# Design review: a nanobody against BssR

The starting design was a 121-residue nanobody (VHH), modelled against a largely helical face of BssR, a biofilm formation regulatory protein from Enterobacteriaceae. All structures and binding outcomes here were computed, not measured.

Target sequence: MISDRVRHDLLKKTIIAKVDLMAYLQLRKAKGYMSVAESHYLRDNLFDLCKEYRRHYALLKQTQKSTELAAFTQCLDALSGAAVCLMTGQHDCPLYITVDAEKLERAIITLQRCTHLLSDLRKPAEA

Starting design: QVQLVESGGGLVQAGGSLRLSCAASGFTFPIIAAYWYRQAPGKEREWVAAIYDNGGRTRYADSVKGRFTISRDNAKNTVYLQMNSLKPEDTAVYYCNVVSFTSSYGAEQYWGQGTQVTVSA

Here is the predicted structure of the unmutated complex.
Amino acid sequence: MISDRVRHDLLKKTIIAKVDLMAYLQLRKAKGYMSVAESHYLRDNLFDLCKEYRRHYALLKQTQKSTELAAFTQCLDALSGAAVCLMTGQHDCPLYITVDAEKLERAIITLQRCTHLLSDLRKPAEA
Amino acid sequence: QVQLVESGGGLVQAGGSLRLSCAASGFTFPIIAAYWYRQAPGKEREWVAAIYDNGGRTRYADSVKGRFTISRDNAKNTVYLQMNSLKPEDTAVYYCNVVSFTSSYGAEQYWGQGTQVTVSA
């Protein structure tokens, strides 16, 4: 089913994005700064994923339950917020950026909650 | 029944090399991303490297870039970390972390128990 493939692909990429953000946040908390190159790489991946969400939104609206659509919408909002966060931090020099760890952590918590809801194995099985 | 078993750790002198392995068993679905983390005594766990299923793309923490290489062997369902030019500050317990699908509708993270790497001066 095309809608199942789209849902599955978006969920996979969102979970990977969440784990990558968690890895980034751990290093940011340990060091206090991160390289601009690594931060922008992650930012670009997040924005690309946001584009995929928007591209498929009509299909998700037609095929997903309202609670699941709400969860995908919250994922999109969190991904977008994290991407902005990765480029709006303070620069002490051109090569390093200090992002707002608290904002990034809130985005990760939202992703954790929403991907868990979407991943629940108790969702209806195909008949 | 899902298991991740790290191996290949040990004691090595500075400038030496080690290859860590993370053997995955009990997975019904393919591993879609794999990571290495490390935790030194008294410090928080930190990310080291990542490898993804799409084209085998890799990423590294700045502290290990150019010295460490993550790779995977899908036939053996195993993830590797080749560590070259080791320094005393690389001393840590190294953990394997993988993301795999659990069904058509879900995915999970899994952690190994870790393997000790000690680099002496």

Residues are numbered sequentially along each chain, not by an antibody scheme. Mutations always refer to the binder.

The binder's I32, Y35 and Y52 lay along target K12, I16, V19 and D20, while framework Y37, E46 and W47 covered target A23 and L27. In CDR2, D53 paired with target K12, and R57 and R59 reached target Y41. From CDR3, F101 and S104 met the target around H8, and Q109 rested on target V19. This design was the first lead, and each candidate was made from the lead of the time.

## 1. S104D and G106Y

The S104D/G106Y form was predicted to perform worse than the current lead. In CDR3, S104 had made a backbone hydrogen bond to target H8, and G106 had grazed target S119. The candidate added charge and bulk to the loop and had no reliable pose, so neither mutation could be singled out.

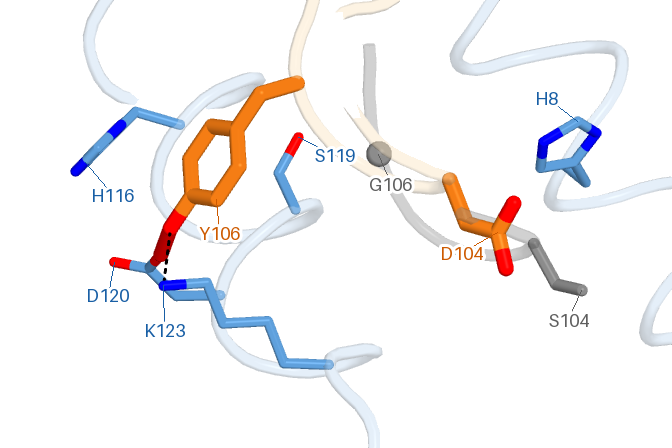
S104D and G106Y near target H8, S119, D120 and K123, with old side chains gray, new ones orange and target residues blue. In every panel, a dashed line is a polar contact in that particular model; the discussion ignores those that don't recur across predictions.

## 2. V99F and F101I

With V99F and F101I included, the binder was expected to underperform the current lead. In CDR3, V99 had lightly touched target I15 and V19, and F101 had packed against target H8 and K12. No dependable pose emerged. Crowding at 99 and loss of the ring at 101 were both plausible causes.

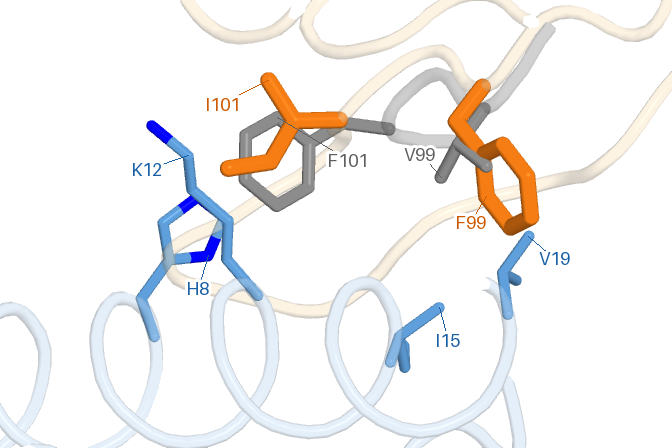
V99F and F101I laid onto the earlier pose, beside target H8, K12, I15 and V19.

## 3. R59G and F101Y

Carrying R59G and F101Y, the nanobody was predicted to be a weaker binder than the current lead. R59 in CDR2 had formed salt bridges with target D20 and E38 and leaned on target Y41. Glycine could do none of this, while tyrosine added a hydroxyl to the ring at 101. The pose was uncertain, and the two effects could not be separated.

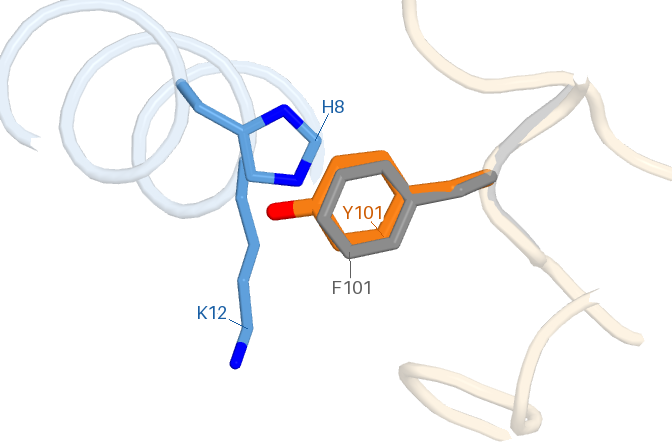
F101Y laid onto the earlier pose, beside target H8 and K12.

## 4. A33T and R59Y

When A33T and R59Y were applied, predicted binding went down. A33 in CDR1 had made no consistent contact. Tyrosine at 59 kept a large side chain but gave up the positive charge facing target D20 and E38. That may have mattered, though the candidate could not be placed reliably and threonine may also have contributed.

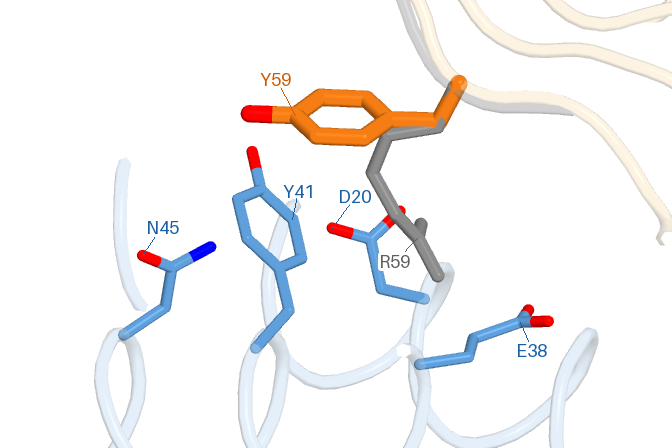
R59Y laid onto the earlier pose, with target D20, E38, Y41 and N45.

## 5. G106Y

The G106Y change alone hurt predicted binding. A large ring replaced the glycine that had skimmed target S119, and the model found no convincing pose. Glycine permits backbone shapes that other residues resist, so CDR3 may have accommodated the swap poorly in this sequence.

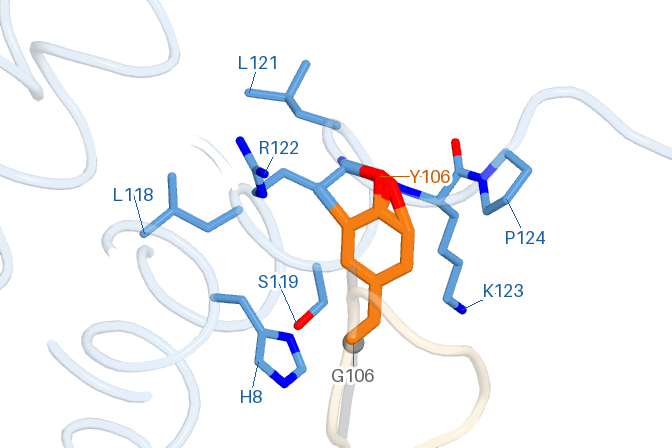
G106Y, with target H8 and the stretch of target residues around S119 and R122.

## 6. S104D

S104D alone left the modelled hold on the target looser than the current lead's, with no trustworthy pose. Serine's bond to target H8 had used the backbone, which aspartate also has, so the contacts did not explain the loss. The starting design remained the lead.

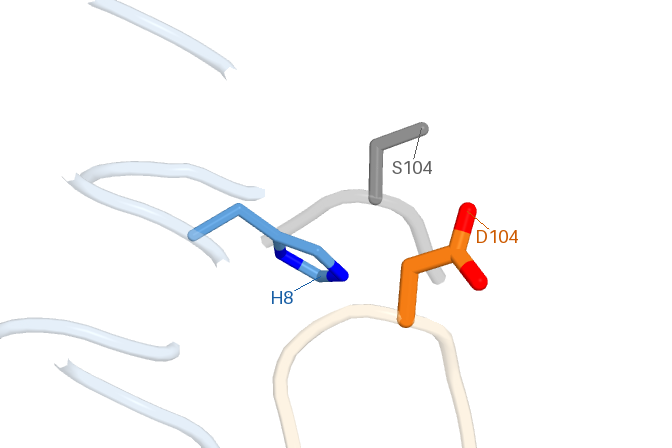
S104D beside target H8.

## 7. N54D and S104D

Against the target, the N54D/S104D form was predicted to perform better than the current lead. D104 kept the backbone hydrogen bond to target H8. Position 54 in CDR2 had no stable contact as either asparagine or aspartate.

Since S104D alone had lost, N54D made the difference in this pairing, though the contacts did not show how. One possibility was a longer-range attraction to target K12, which the neighbouring D53 already engaged. Both mutations were carried forward.

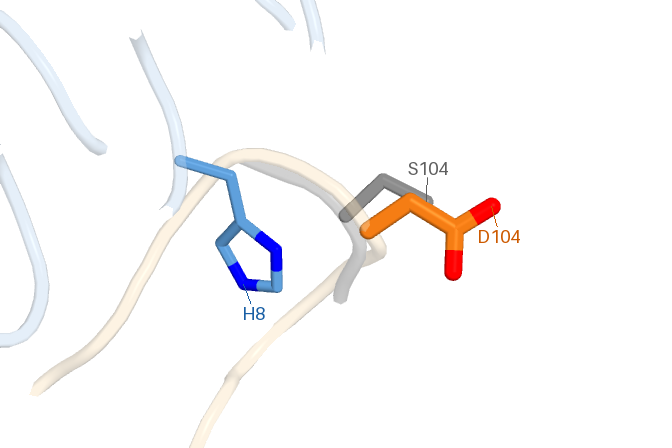
S104D in this candidate, beside target H8.

## 8. E108H and Q109W

With E108H and Q109W included, the binder was expected to underperform the current lead by a wide margin. In CDR3, E108 had brushed target H116, and Q109 had packed on target V19. No reliable pose remained. Tryptophan may have been too bulky, but the loop also lost a negative charge.

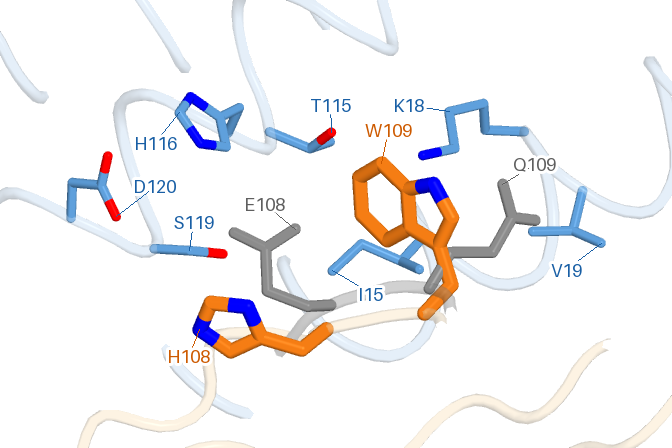
E108H and Q109W laid onto the earlier pose, near target I15, V19 and H116.

## 9. Y35L and D53G

Carrying Y35L and D53G, the nanobody was predicted to be a much weaker binder than the current lead. Y35 in CDR1 had packed on target V19 and hydrogen-bonded to target D20, while D53 had formed a salt bridge with target K12. Neither replacement could supply those polar interactions, a likely reason that no clear pose was found.

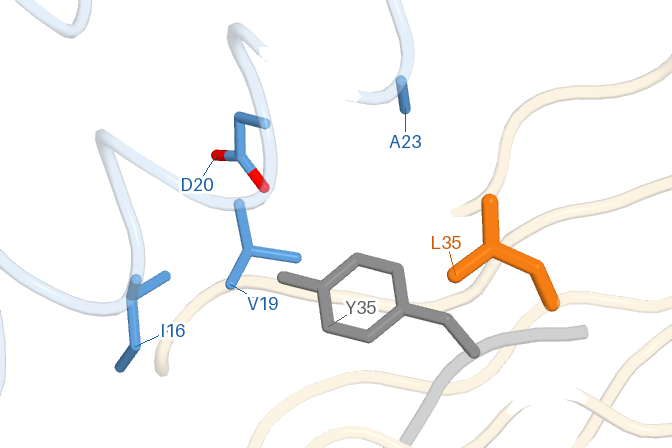
Y35L with target I16, V19, D20 and A23.

## 10. T102V and G106Y

When T102V and G106Y were applied, predicted binding rose sharply. Where glycine had only skimmed target S119, Y106 packed against target S119 and K123 and hydrogen-bonded to target D120. Tyrosine suited such a site, offering both a broad ring and a polar tip. Position 102 in CDR3 made no lasting contact before or after.

G106Y had lost in candidates 1 and 5, so its value appeared to depend on N54D, T102V or both. Valine might have helped shape the loop, but it was not tested alone. This candidate became the lead.

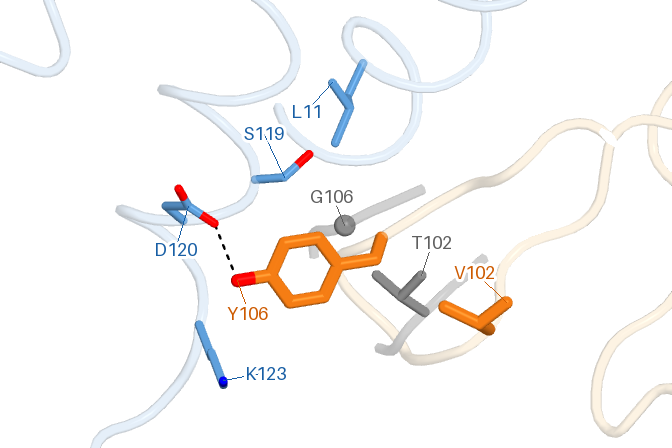
T102V and G106Y, with target L11, S119, D120 and K123.

## 11. R59F

The R59F change badly hurt predicted binding. In the current lead, R59 formed a salt bridge with target D20 and packed on target Y41. Phenylalanine offered packing without charge, and the pose became uncertain. This single mutation suggested that a ring could not substitute for arginine near the target's acidic residues.

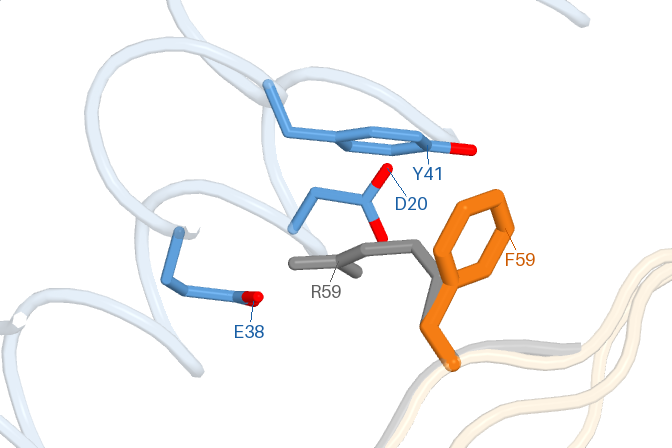
R59F laid onto the earlier pose, with target D20, E38 and Y41.

## 12. R59S and F101Y

R59S with F101Y left the modelled hold far looser than the current lead's, without a dependable pose. Serine was uncharged and probably too short to reach target D20 or Y41. F101Y was only ever tried alongside loss of R59, so its own effect beside target H8 and K12 remained unknown.

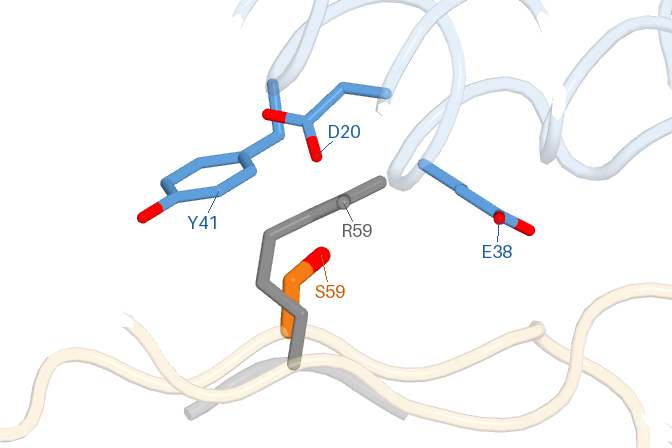
R59S with target D20, E38 and Y41.

## 13. D53N and F101R

The D53N/F101R form was predicted to perform far worse than the current lead. D53 and F101 had both contacted target K12. Asparagine removed the lysine's acidic partner, and arginine put a like charge where the ring had packed. Either could explain why the binder was no longer placed with confidence.

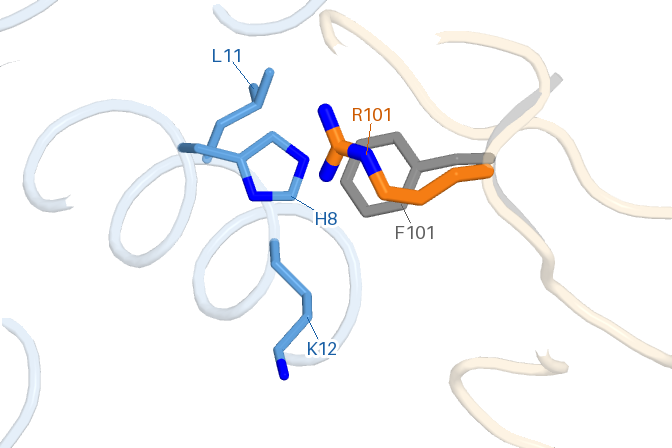
F101R laid onto the earlier pose, near target H8, L11 and K12.

## 14. Y52R and D104N

With Y52R and D104N included, the binder was expected to fall well short of the current lead. Y52 in CDR2 had packed on target I16 and D20 and hydrogen-bonded to the latter, while D104 had bonded to target H8 through the backbone. No firm pose emerged. Arginine could in principle pair with target D20, but it lacked the ring, and both mutations added net positive charge near basic target residues.

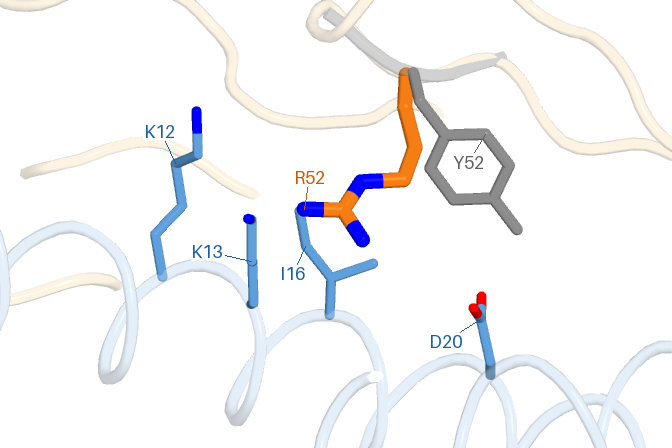
Y52R laid onto the earlier pose, with target K12, K13, I16 and D20.

## 15. D53S and Y106A

Carrying D53S and Y106A, the nanobody was predicted to bind much more weakly than the current lead. Serine gave up the salt bridge to target K12, and alanine removed the ring and hydroxyl that had engaged target S119, D120 and K123. The pose was unresolved, and either loss might have been responsible.

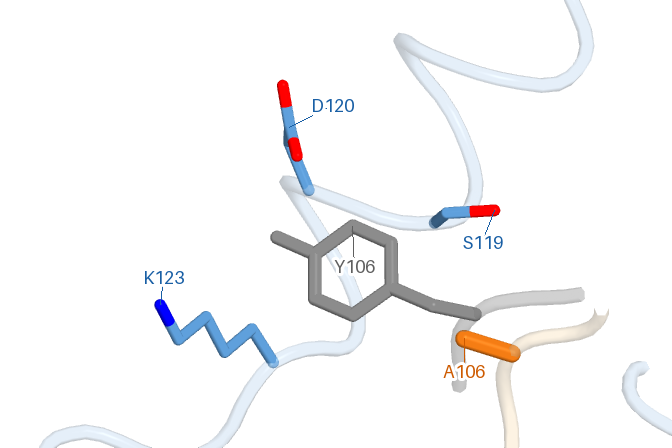
Y106A laid onto the earlier pose, with target S119, D120 and K123.

## 16. D104E

When D104E was applied, predicted binding went up. The longer side chain kept the negative charge, and the residue's backbone hydrogen bond switched from target H8 to target R122. Framework Y37 also gained packing on target Q26. With no salt bridge seen for E104, the benefit may have come from a small reseating of the loop and binder. D104E was carried forward.

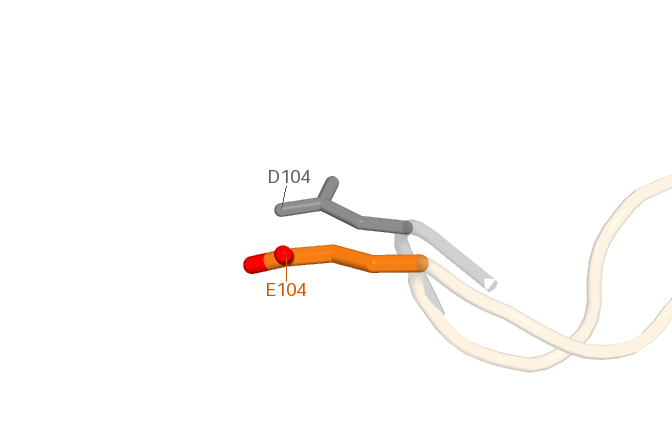
D104E, with no target residue close enough to be drawn.

## 17. F101P and Y106F

The F101P/Y106F change severely hurt predicted binding. Y106 had been packing on target H116, S119, D120 and K123, and phenylalanine kept the ring but could not hydrogen-bond to target D120. Proline removed the ring beside target H8 and K12 and constrained the CDR3 backbone. No credible pose resulted, and the hydroxyl's own worth stayed unsettled.

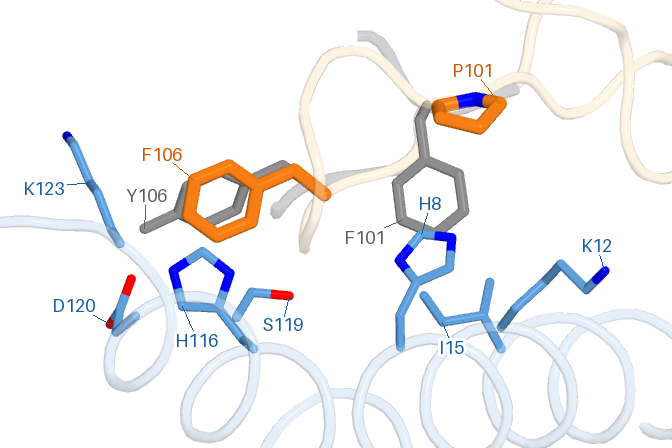
F101P and Y106F laid onto the earlier pose, near target H8, K12, S119 and D120.

## 18. D53T

D53T left the modelled hold far looser than the current lead's, with no secure pose. Threonine was similar in size to aspartate but could not form its salt bridge with target K12. Together with the glycine, asparagine and serine candidates, this single mutation suggested that the charge mattered.

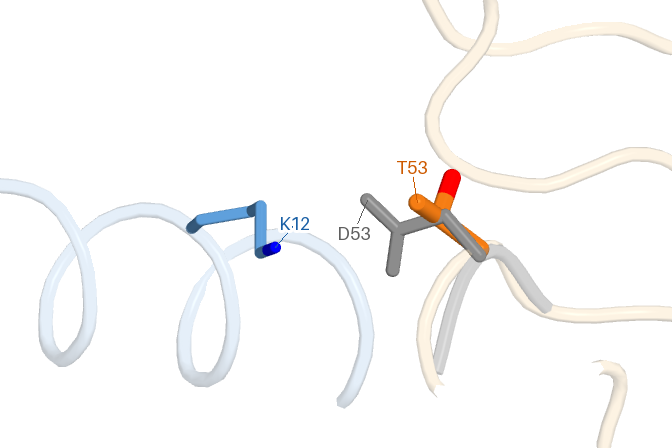
D53T laid onto the earlier pose, beside target K12.

## The resulting design

Candidate 16 was the best overall, carrying N54D, T102V, S104E and G106Y relative to the start. It was predicted to bind far better than the starting design, with a confidently modelled interface.

Final design: QVQLVESGGGLVQAGGSLRLSCAASGFTFPIIAAYWYRQAPGKEREWVAAIYDDGGRTRYADSVKGRFTISRDNAKNTVYLQMNSLKPEDTAVYYCNVVSFVSEYYAEQYWGQGTQVTVSA

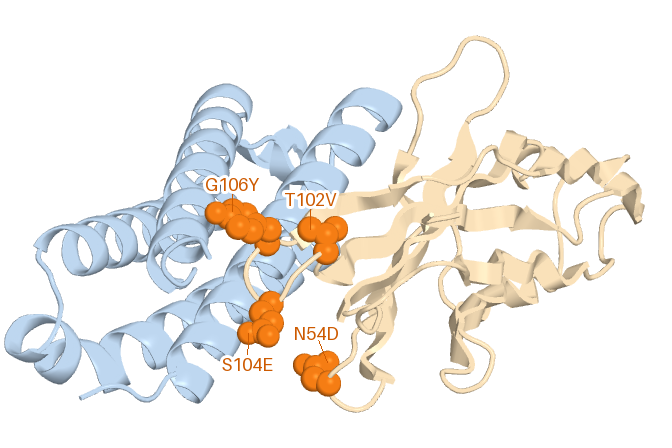
The whole final complex, with the target pale blue, the binder pale orange and the side chains that differ from the start as orange spheres.

## What the predictions favored

Along the target helix from H8 to L27, the predictions favored an acid at binder position 53, facing target K12. They also favored keeping Y35 and Y52, which combined packing with hydrogen bonds to target D20, and F101 against target H8 and K12, although these were only changed in pairs. Framework Y37 and W47 covered target A23 and its neighbours but were never varied.

Arginine was preferred at 59. In the final model it retained only its packing on target Y41, so salt bridges may not have been its whole contribution.

At the target's H116 to P124 stretch, the favored CDR3 had glutamate at 104 and tyrosine at 106, with the unchanged Y105 packing alongside. D54 and V102 belonged with them despite making no steady contact, since G106Y and S104D had each lost on the starting sequence.

The clearest things to avoid were neutralizing D53 and replacing R59. Paired mutations also argued, less firmly, against positive charge near target K12, large rings at 99 or 109, and trimming Y106.